Target, a DUF6647 domain-containing protein from an unclassified Mesorhizobium: MKMSDRSQPAALMAIAVWLSSELGLPSIEEPPAVSFVPARRMAGLRFRDVAADRWNSSPNFASPDNVGKQPTVIAIYDDEARTIFLPEGWTGGTPAELSVLVHELVHHVQTVAGLKFACAEEREKAAFEAQERWLALFGSDLLKEFELDPFTLLVRTNCLY

Starting minibinder, 63 residues: QNKMEQFGDKQRLYTKTVKKIIKENPGKSLDEVLEIVAKELKKRGASKSIIAVQLIFVTITLD

Backbone model:
């Protein structure tokens, strides 16, 4: 199953309501656009969003897919275009795949609300928290699902660098 | 197998109710089903967060 163009805005808005309820994030009036690109083209997109590029070493969001290969970049939010870029093959059919969408939707909310951050890692903190709370609904956790090292997550979510 | 049906106990309880609502309202639009689900879950004391999650799954299920 894949979210249709027609159901996409409703699903994104419902996730945004959930984010507001869970993390106290500001409400939004419009969802971001979603665009699908080949997985190898995702790396080129990271040039425009440096914070998202730190995902290529650890955020193997394809772990739930378990296809034997791990793409370097799973998803990106482009602040300027207000667009979530997802790899072709993403369907939203698993909690892990949806958690990636949840993560990027946090960045859309942050952008629309004009929230400011001391560093790129601080911006990521709420996105990872939302992703983890989403996975907890399914009895999963972020570190296990995506084979993340706890120290790497700490570095990715704090302005220690 | 859709992992969204592997909810923890709290969501799993409401998922049964939601599936029943969908089954009992086959001719209704997405918006109509969403309203029925939201109203019924609120009546049962579900939190806003639980309701939002269930509405996401209704939307995905019904297109």
């Amino acid at each position: 199953m894949k979210m249709s163009d027609r159901s996409q805005p409703a699903a994104l808005m419902a996730i945004a309501v959930w984010l507001s309820s869970e993390l106290g994030l500001p409400s939004i009036e419009e969802p971001p656009a979603v665009s699908f690109v080949p997985a190898r083209r995702m790396a080129g997109l990271r040039f425009r969003d440096v914070a998202a590029d730190r995902w290529n070493s650890s955020p193997n969001f394809a772990s739930p897919d378990n296809v034997g290969k791990q793409p370097t970049v799973i998803a990106i939010y482009d602040d300027e275009a207000r667009t979530i870029f997802l790899p072709e093959g993403w369907t939203g059919g698993t909690p892990a795949e949806l958690s990636v969408l949840v993560h990027e939707l946090v960045h859309h909310v942050q952008t629309v609300a004009g929230l400011k951050f001391a560093c790129a890692e601080e911006r990521e903190k709420a996105a990872f928290e939302a992703q983890e709370r989403w996975l907890a609904l399914f009895g999963s956790d972020l570190l296990k699902e995506f084979e993340l090292d706890p120290f790497t997550l700490l570095v990715r979510t704090n302005c220690l660098y | 197998q859709n992992k969204m049906e592997q909810f923890g106990d709290k969501q799993r309880l409401y998922t049964k109710t939601v599936k029943k609502i969908i089954k009992e309202n086959p001719g209704k639009s997405l918006d109509e089903v969403l309203e029925i689900v939201a109203k019924e879950l609120k009546k049962r004391g579900a939190s806003k967060s639980i309701i939002a999650v269930q509405l996401i799954f209704v939307t995905i299920t019904l297109d």

The site was a largely hydrophobic, mostly helical patch including target A11, A14, I15, W18, L98, W134, L137 and F138, bordered by polar S4, S7 and E22. The binder initially met it through helix 4, the loop residues F7 and G8, and the terminal D63. All structures and effects described here were computed, and none was confirmed by experiment. Each step was compared with the parent sequence, the best design up to that point.

## Step 1: positions 3 and 30

Together, K3->W and L30->N pushed predicted binding upward. In binder helix 1, K3 had only grazed target G93, whereas W3 hydrogen-bonded to its backbone and packed against target G93, T94, L98 and F138. Binder contacts from T59 to target S7 and from I60 to target L98 were lost. Position 30, in helix 3, made no lasting contact either way, so the indole's nonpolar surface was the likelier cause, though it was not tested alone. Both swaps were kept.

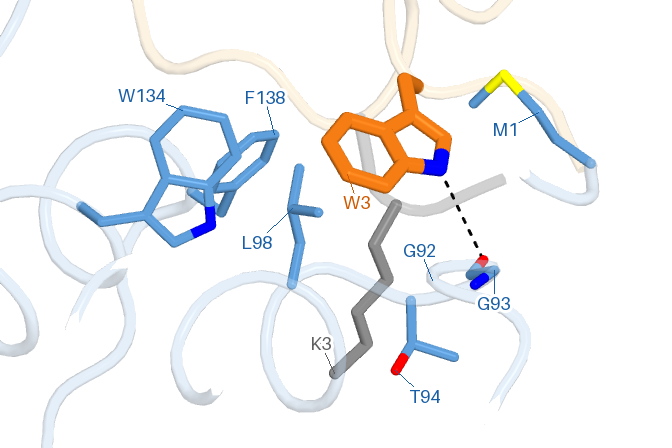
K3->W near target G93, T94, L98 and F138, with the old binder overlaid on the new pose (old side chain gray, new orange, target residues blue). Dashes in these pictures mark polar contacts in a single prediction; the text goes by what most predictions agree on, which may be fewer bonds.

## Step 2: positions 55 and 57

With L55->A and F57->L in binder helix 4, modelled affinity decreased relative to the parent sequence. Neither original residue touched the target consistently in that parent, and L57 only brushed target W134. The contacts did not explain the decline, and both swaps were dropped.

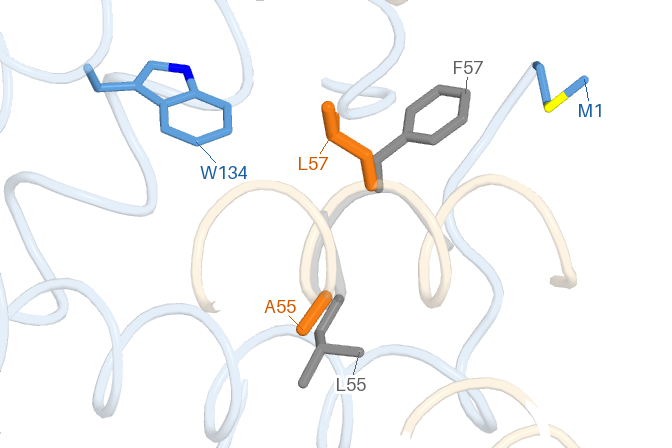
F57->L and L55->A with target M1 and W134.

## Step 3: position 56

I56->L was favorable for predicted binding and was retained. This helix 4 residue kept target I15 and W134 but traded A14 and W18 for A11. Leucine branches farther from the backbone than isoleucine, which may have suited both the hydrophobic surface and the binder's helix.

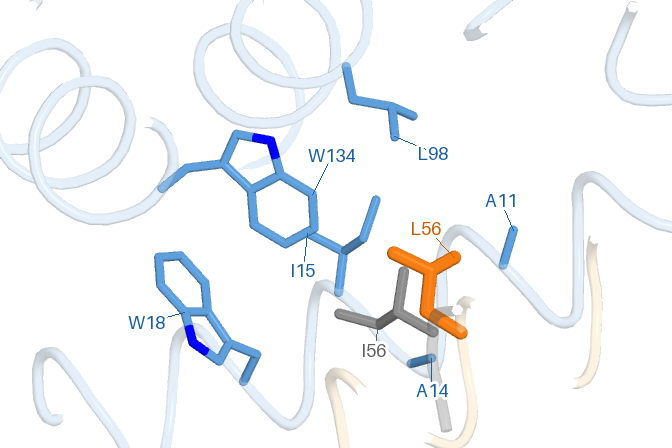
I56->L among target A11, A14, I15, W18 and W134.

## Step 4: position 7

With the parent sequence as the baseline, F7->L raised computed affinity. Both loop side chains packed against target F138. Elsewhere, binder S49 gained a backbone hydrogen bond to target S21 and T59 regained target S7, while I60 lost target M1. The smaller residue perhaps let helix 4 settle differently. L7 was carried forward.

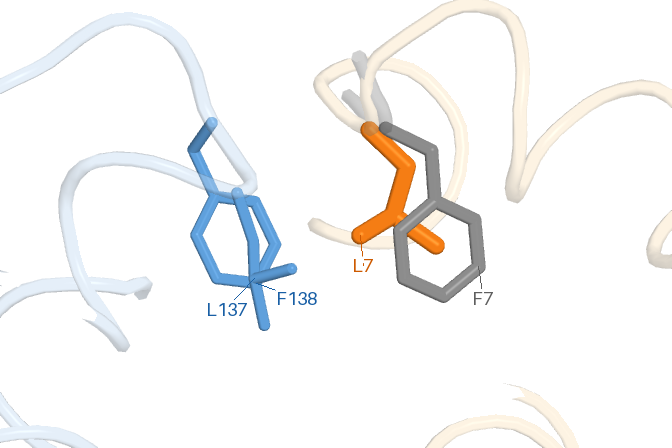
F7->L beside target L137 and F138.

## Step 5: positions 53 and 59

V53->N with T59->D pushed predicted binding sharply downward, and the variant could not be placed reliably on the target. In helix 4, V53 had rested on target W18, and T59 on target S7, A10 and A11. Burying an amide or a carboxylate against these mostly nonpolar partners would probably be costly, but either swap could have been responsible. Neither was kept.

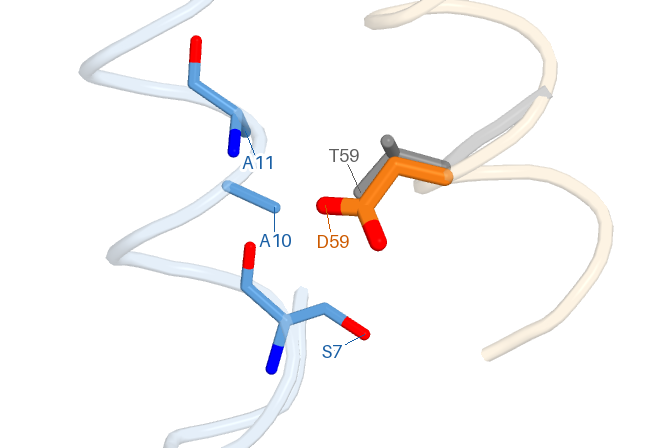
T59->D near target S7, A10 and A11, with the variant overlaid on the earlier design's pose.

## Step 6: position 3

The binder variant W3->L showed increased modelled affinity and became the parent sequence. Tryptophan had by then been lying against target P95, L98 and F138; leucine lay against G93, T94 and P95. Binder F57 picked up target L98 and F138, while Q6 lost target P95. A smaller hydrophobic residue apparently covered the target loop while leaving room for F57.

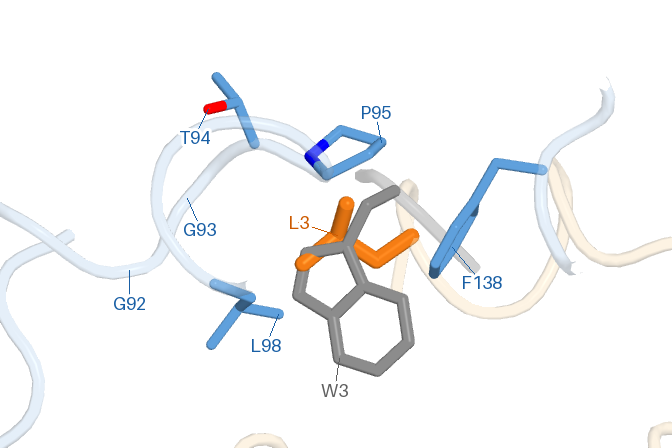
W3->L with target G93, T94, P95, L98 and F138.

## Step 7: position 52

A52->Q was strongly unfavorable for predicted binding and was discarded. The alanine methyl in helix 4 had sat against target V17 and W18, and the variant yielded no dependable pose. Glutamine was plausibly too long or too polar for that spot.

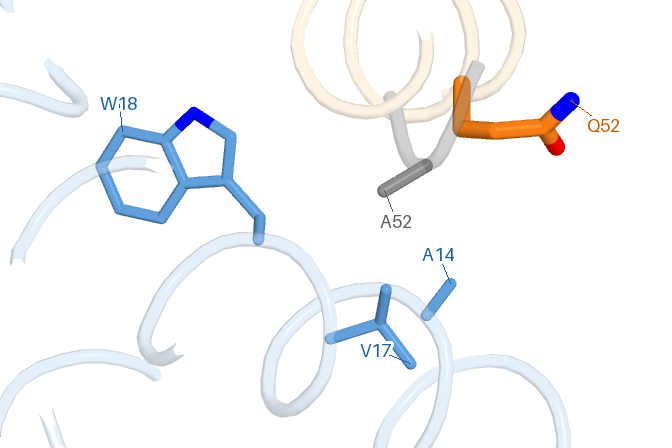
A52->Q near target A14, V17 and W18.

## Step 8: position 63

Against the parent sequence, D63->L greatly lowered computed affinity. The aspartate had hydrogen-bonded to target S4 and S7 and to the S4 backbone, and packed against both serines. Leucine retained only a backbone hydrogen bond to S4 and packing on S7. Losing the carboxylate's hydrogen bonds seemingly outweighed a new contact between binder L3 and target F138, and D63 stayed.

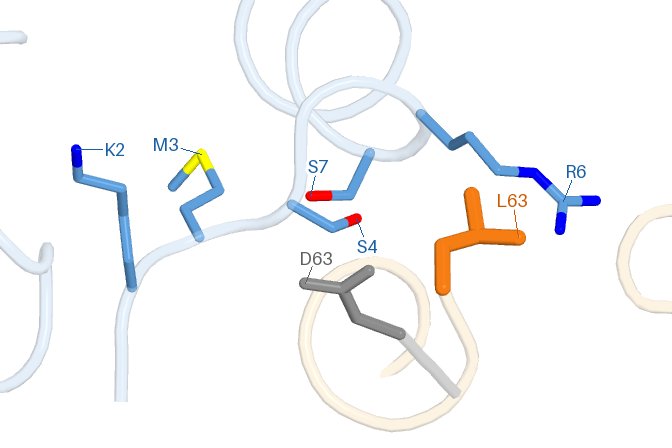
D63->L beside target M3, S4, R6 and S7.

## Step 9: position 52

A52->R drove predicted binding steeply downward and was rejected. The packing of alanine against target V17 and W18 gave way to an uncertain pose. As with glutamine, a long polar side chain appeared not to fit, although size and polarity could not be separated.

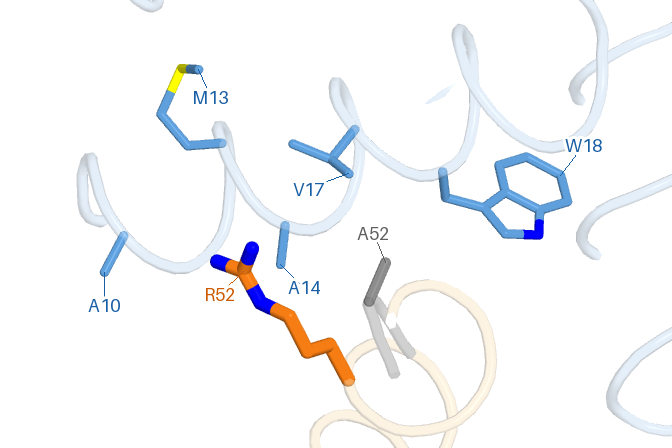
A52->R near target A14, V17 and W18.

## Step 10: positions 8 and 59

With G8->D and T59->V on the binder, expected affinity increased, and both were adopted. Loop residue D8 preserved the backbone-to-backbone hydrogen bond with target L137 and added packing against it. V59 touched the same target S7, A10 and A11 as threonine, with a methyl replacing the hydroxyl, which may have suited the two alanines. The gain could not be assigned to either swap.

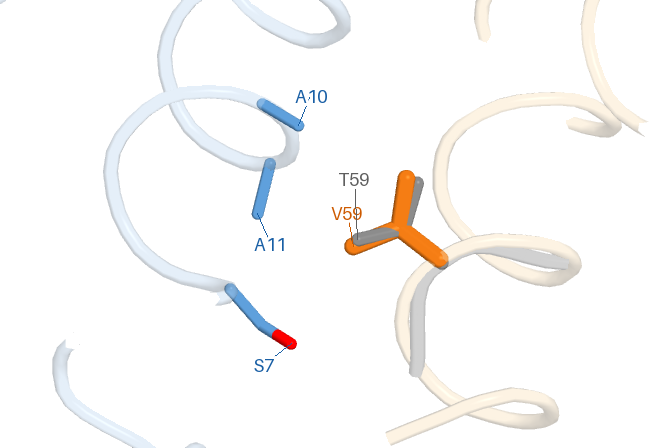
T59->V against target S7, A10 and A11.

## Step 11: positions 55 and 56

L55->F with L56->A was highly unfavorable for predicted binding, leaving no trustworthy model of the complex. Binder L55 had no persistent target contact, whereas L56 had bridged target A11, I15 and W134. Removing that hydrophobic bulk was the more obvious explanation, but the added phenylalanine could also have interfered. Both were dropped.

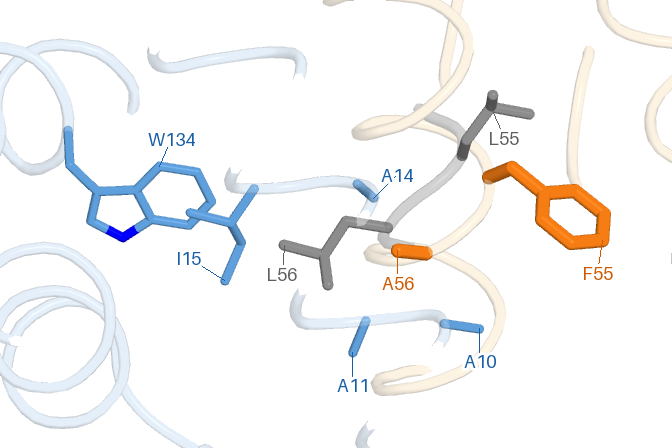
L56->A and L55->F near target A11, I15 and W134, with the variant overlaid on the earlier design's pose.

## Step 12: positions 2 and 17

Relative to the parent sequence, N2->F with T17->V lowered modelled affinity. These binder positions, in helices 1 and 2, formed no stable target contacts before or after, so the interface offered no explanation. Neither swap was retained.

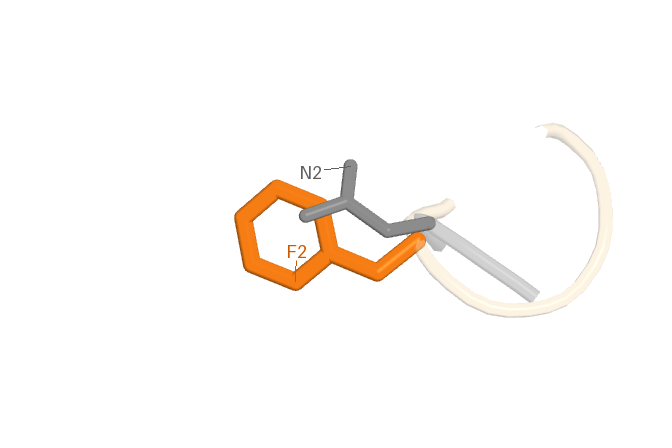
N2->F, with no target residue close enough to be drawn.

## Step 13: position 48

K48->E left predicted binding essentially where it was. Both helix 4 side chains only skimmed target S21, which may be why reversing the charge mattered little. Binder S49 lost its hydrogen bond to target W18 without evident cost. K48 remained.

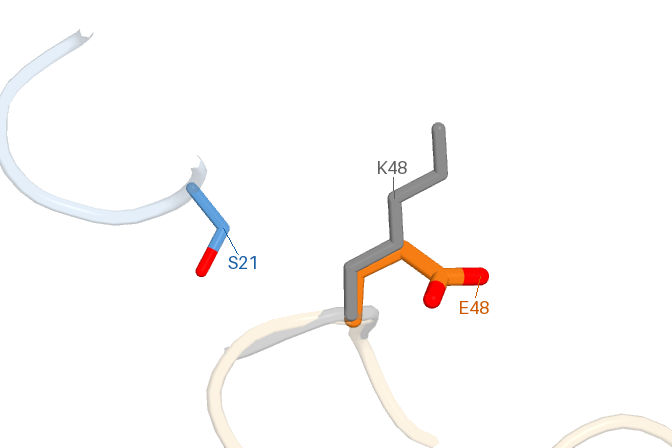
K48->E beside target S21.

## Step 14: positions 2 and 6

For the binder variant carrying N2->F and Q6->G, computed affinity decreased, and the parent sequence stood. F2 again made no lasting contact. In helix 1, Q6 had lightly touched target P95, L137 and F138, and glycine reached only the latter two. Glycine may have loosened the helix, but F2, shared with step 12, could equally have contributed.

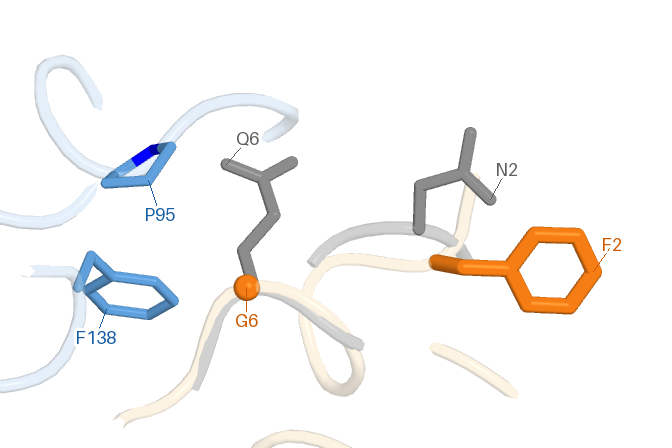
Q6->G and N2->F with target P95 and F138.

## Step 15: positions 6 and 56

Q6->E with L56->I was unfavorable for predicted binding and was not kept. Binder E6 packed against target F138, and I56 again exchanged target A11 for A14 and W18. Binder F57 gained target W134, but three contacts disappeared: binder S49 to target W18, A52 to target V17, and D63 to the target S4 backbone. The result agreed with the preference for leucine in step 3, though a charge beside F138 may also have hurt.

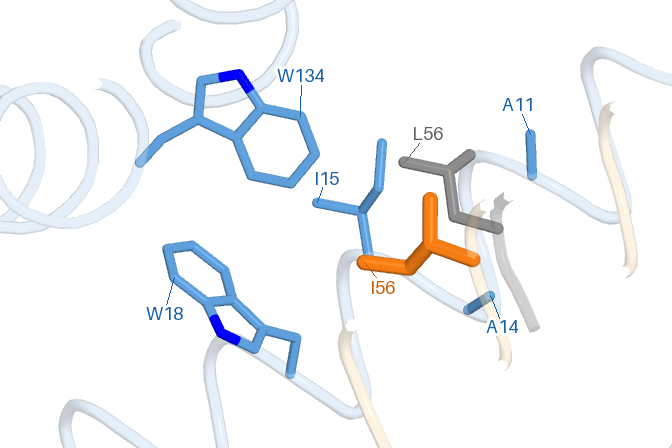
L56->I among target A11, A14, I15, W18 and W134.

## Step 16: position 8

With the parent sequence as the reference, D8->N kept expected affinity near baseline. Both residues packed against target L137 and made the same backbone hydrogen bond, suggesting that the negative charge was dispensable. D8 stayed in place.

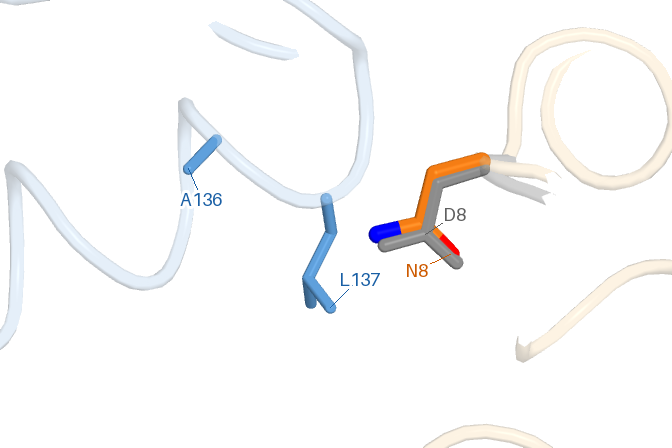
D8->N beside target A136 and L137.

## Step 17: position 7

L7->F pushed predicted binding downward and was discarded. Either residue packed against target F138, and binder Q6 gained packing on target P95, so the contacts alone did not account for the loss. The outcome nevertheless echoed step 4 in favoring leucine.

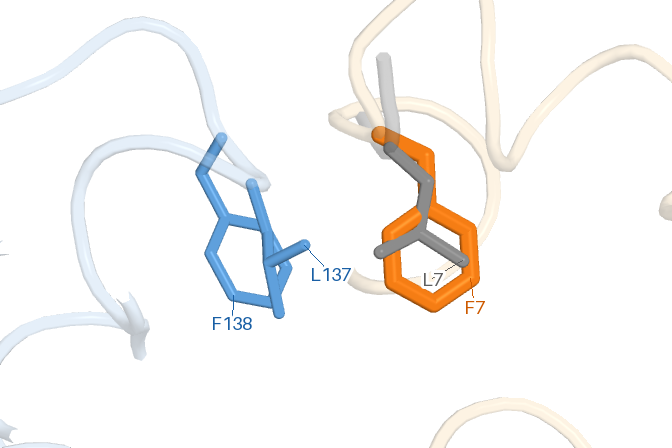
L7->F beside target L137 and F138.

## Final design

The best design came from step 10 and combined K3->L, F7->L, G8->D, L30->N, I56->L and T59->V. It was predicted to bind far better than the start, with a confidently modelled interface.

Final sequence: QNLMEQLDDKQRLYTKTVKKIIKENPGKSNDEVLEIVAKELKKRGASKSIIAVQLLFVVITLD

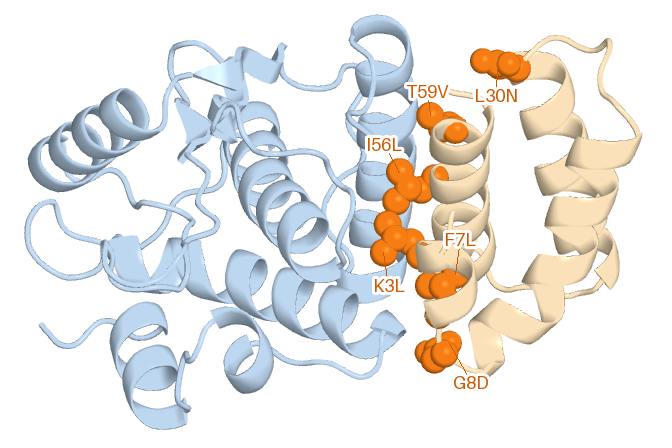
The whole final complex, with the target pale blue, the binder pale orange and side chains that differ from the start as orange spheres.

The predictions favored a hydrophobic face on binder helix 4: a small A52 against target V17 and W18, V53 against W18 and L137, L56 against A11, I15 and W134, F57 against L98 and F138, and V59 against S7, A10 and A11. The preferences at 53, 57 and 59 rested only on paired swaps. Leucine was preferred to an aromatic residue at binder positions 3 and 7, which covered target G93 to P95 and F138.

Polar contacts secured the edges. Binder D63 hydrogen-bonded to target S4 and S7, the unvaried S49 to target W18, S21 and E22, and the backbone of position 8, as aspartate or asparagine, to target L137.

The predictions argued against long polar side chains at binder position 52, leucine in place of D63, and isoleucine at 56. Less certainly, they disfavored asparagine at 53 with aspartate at 59, alanine at 56, and added hydrophobic residues at positions that did not reach the target.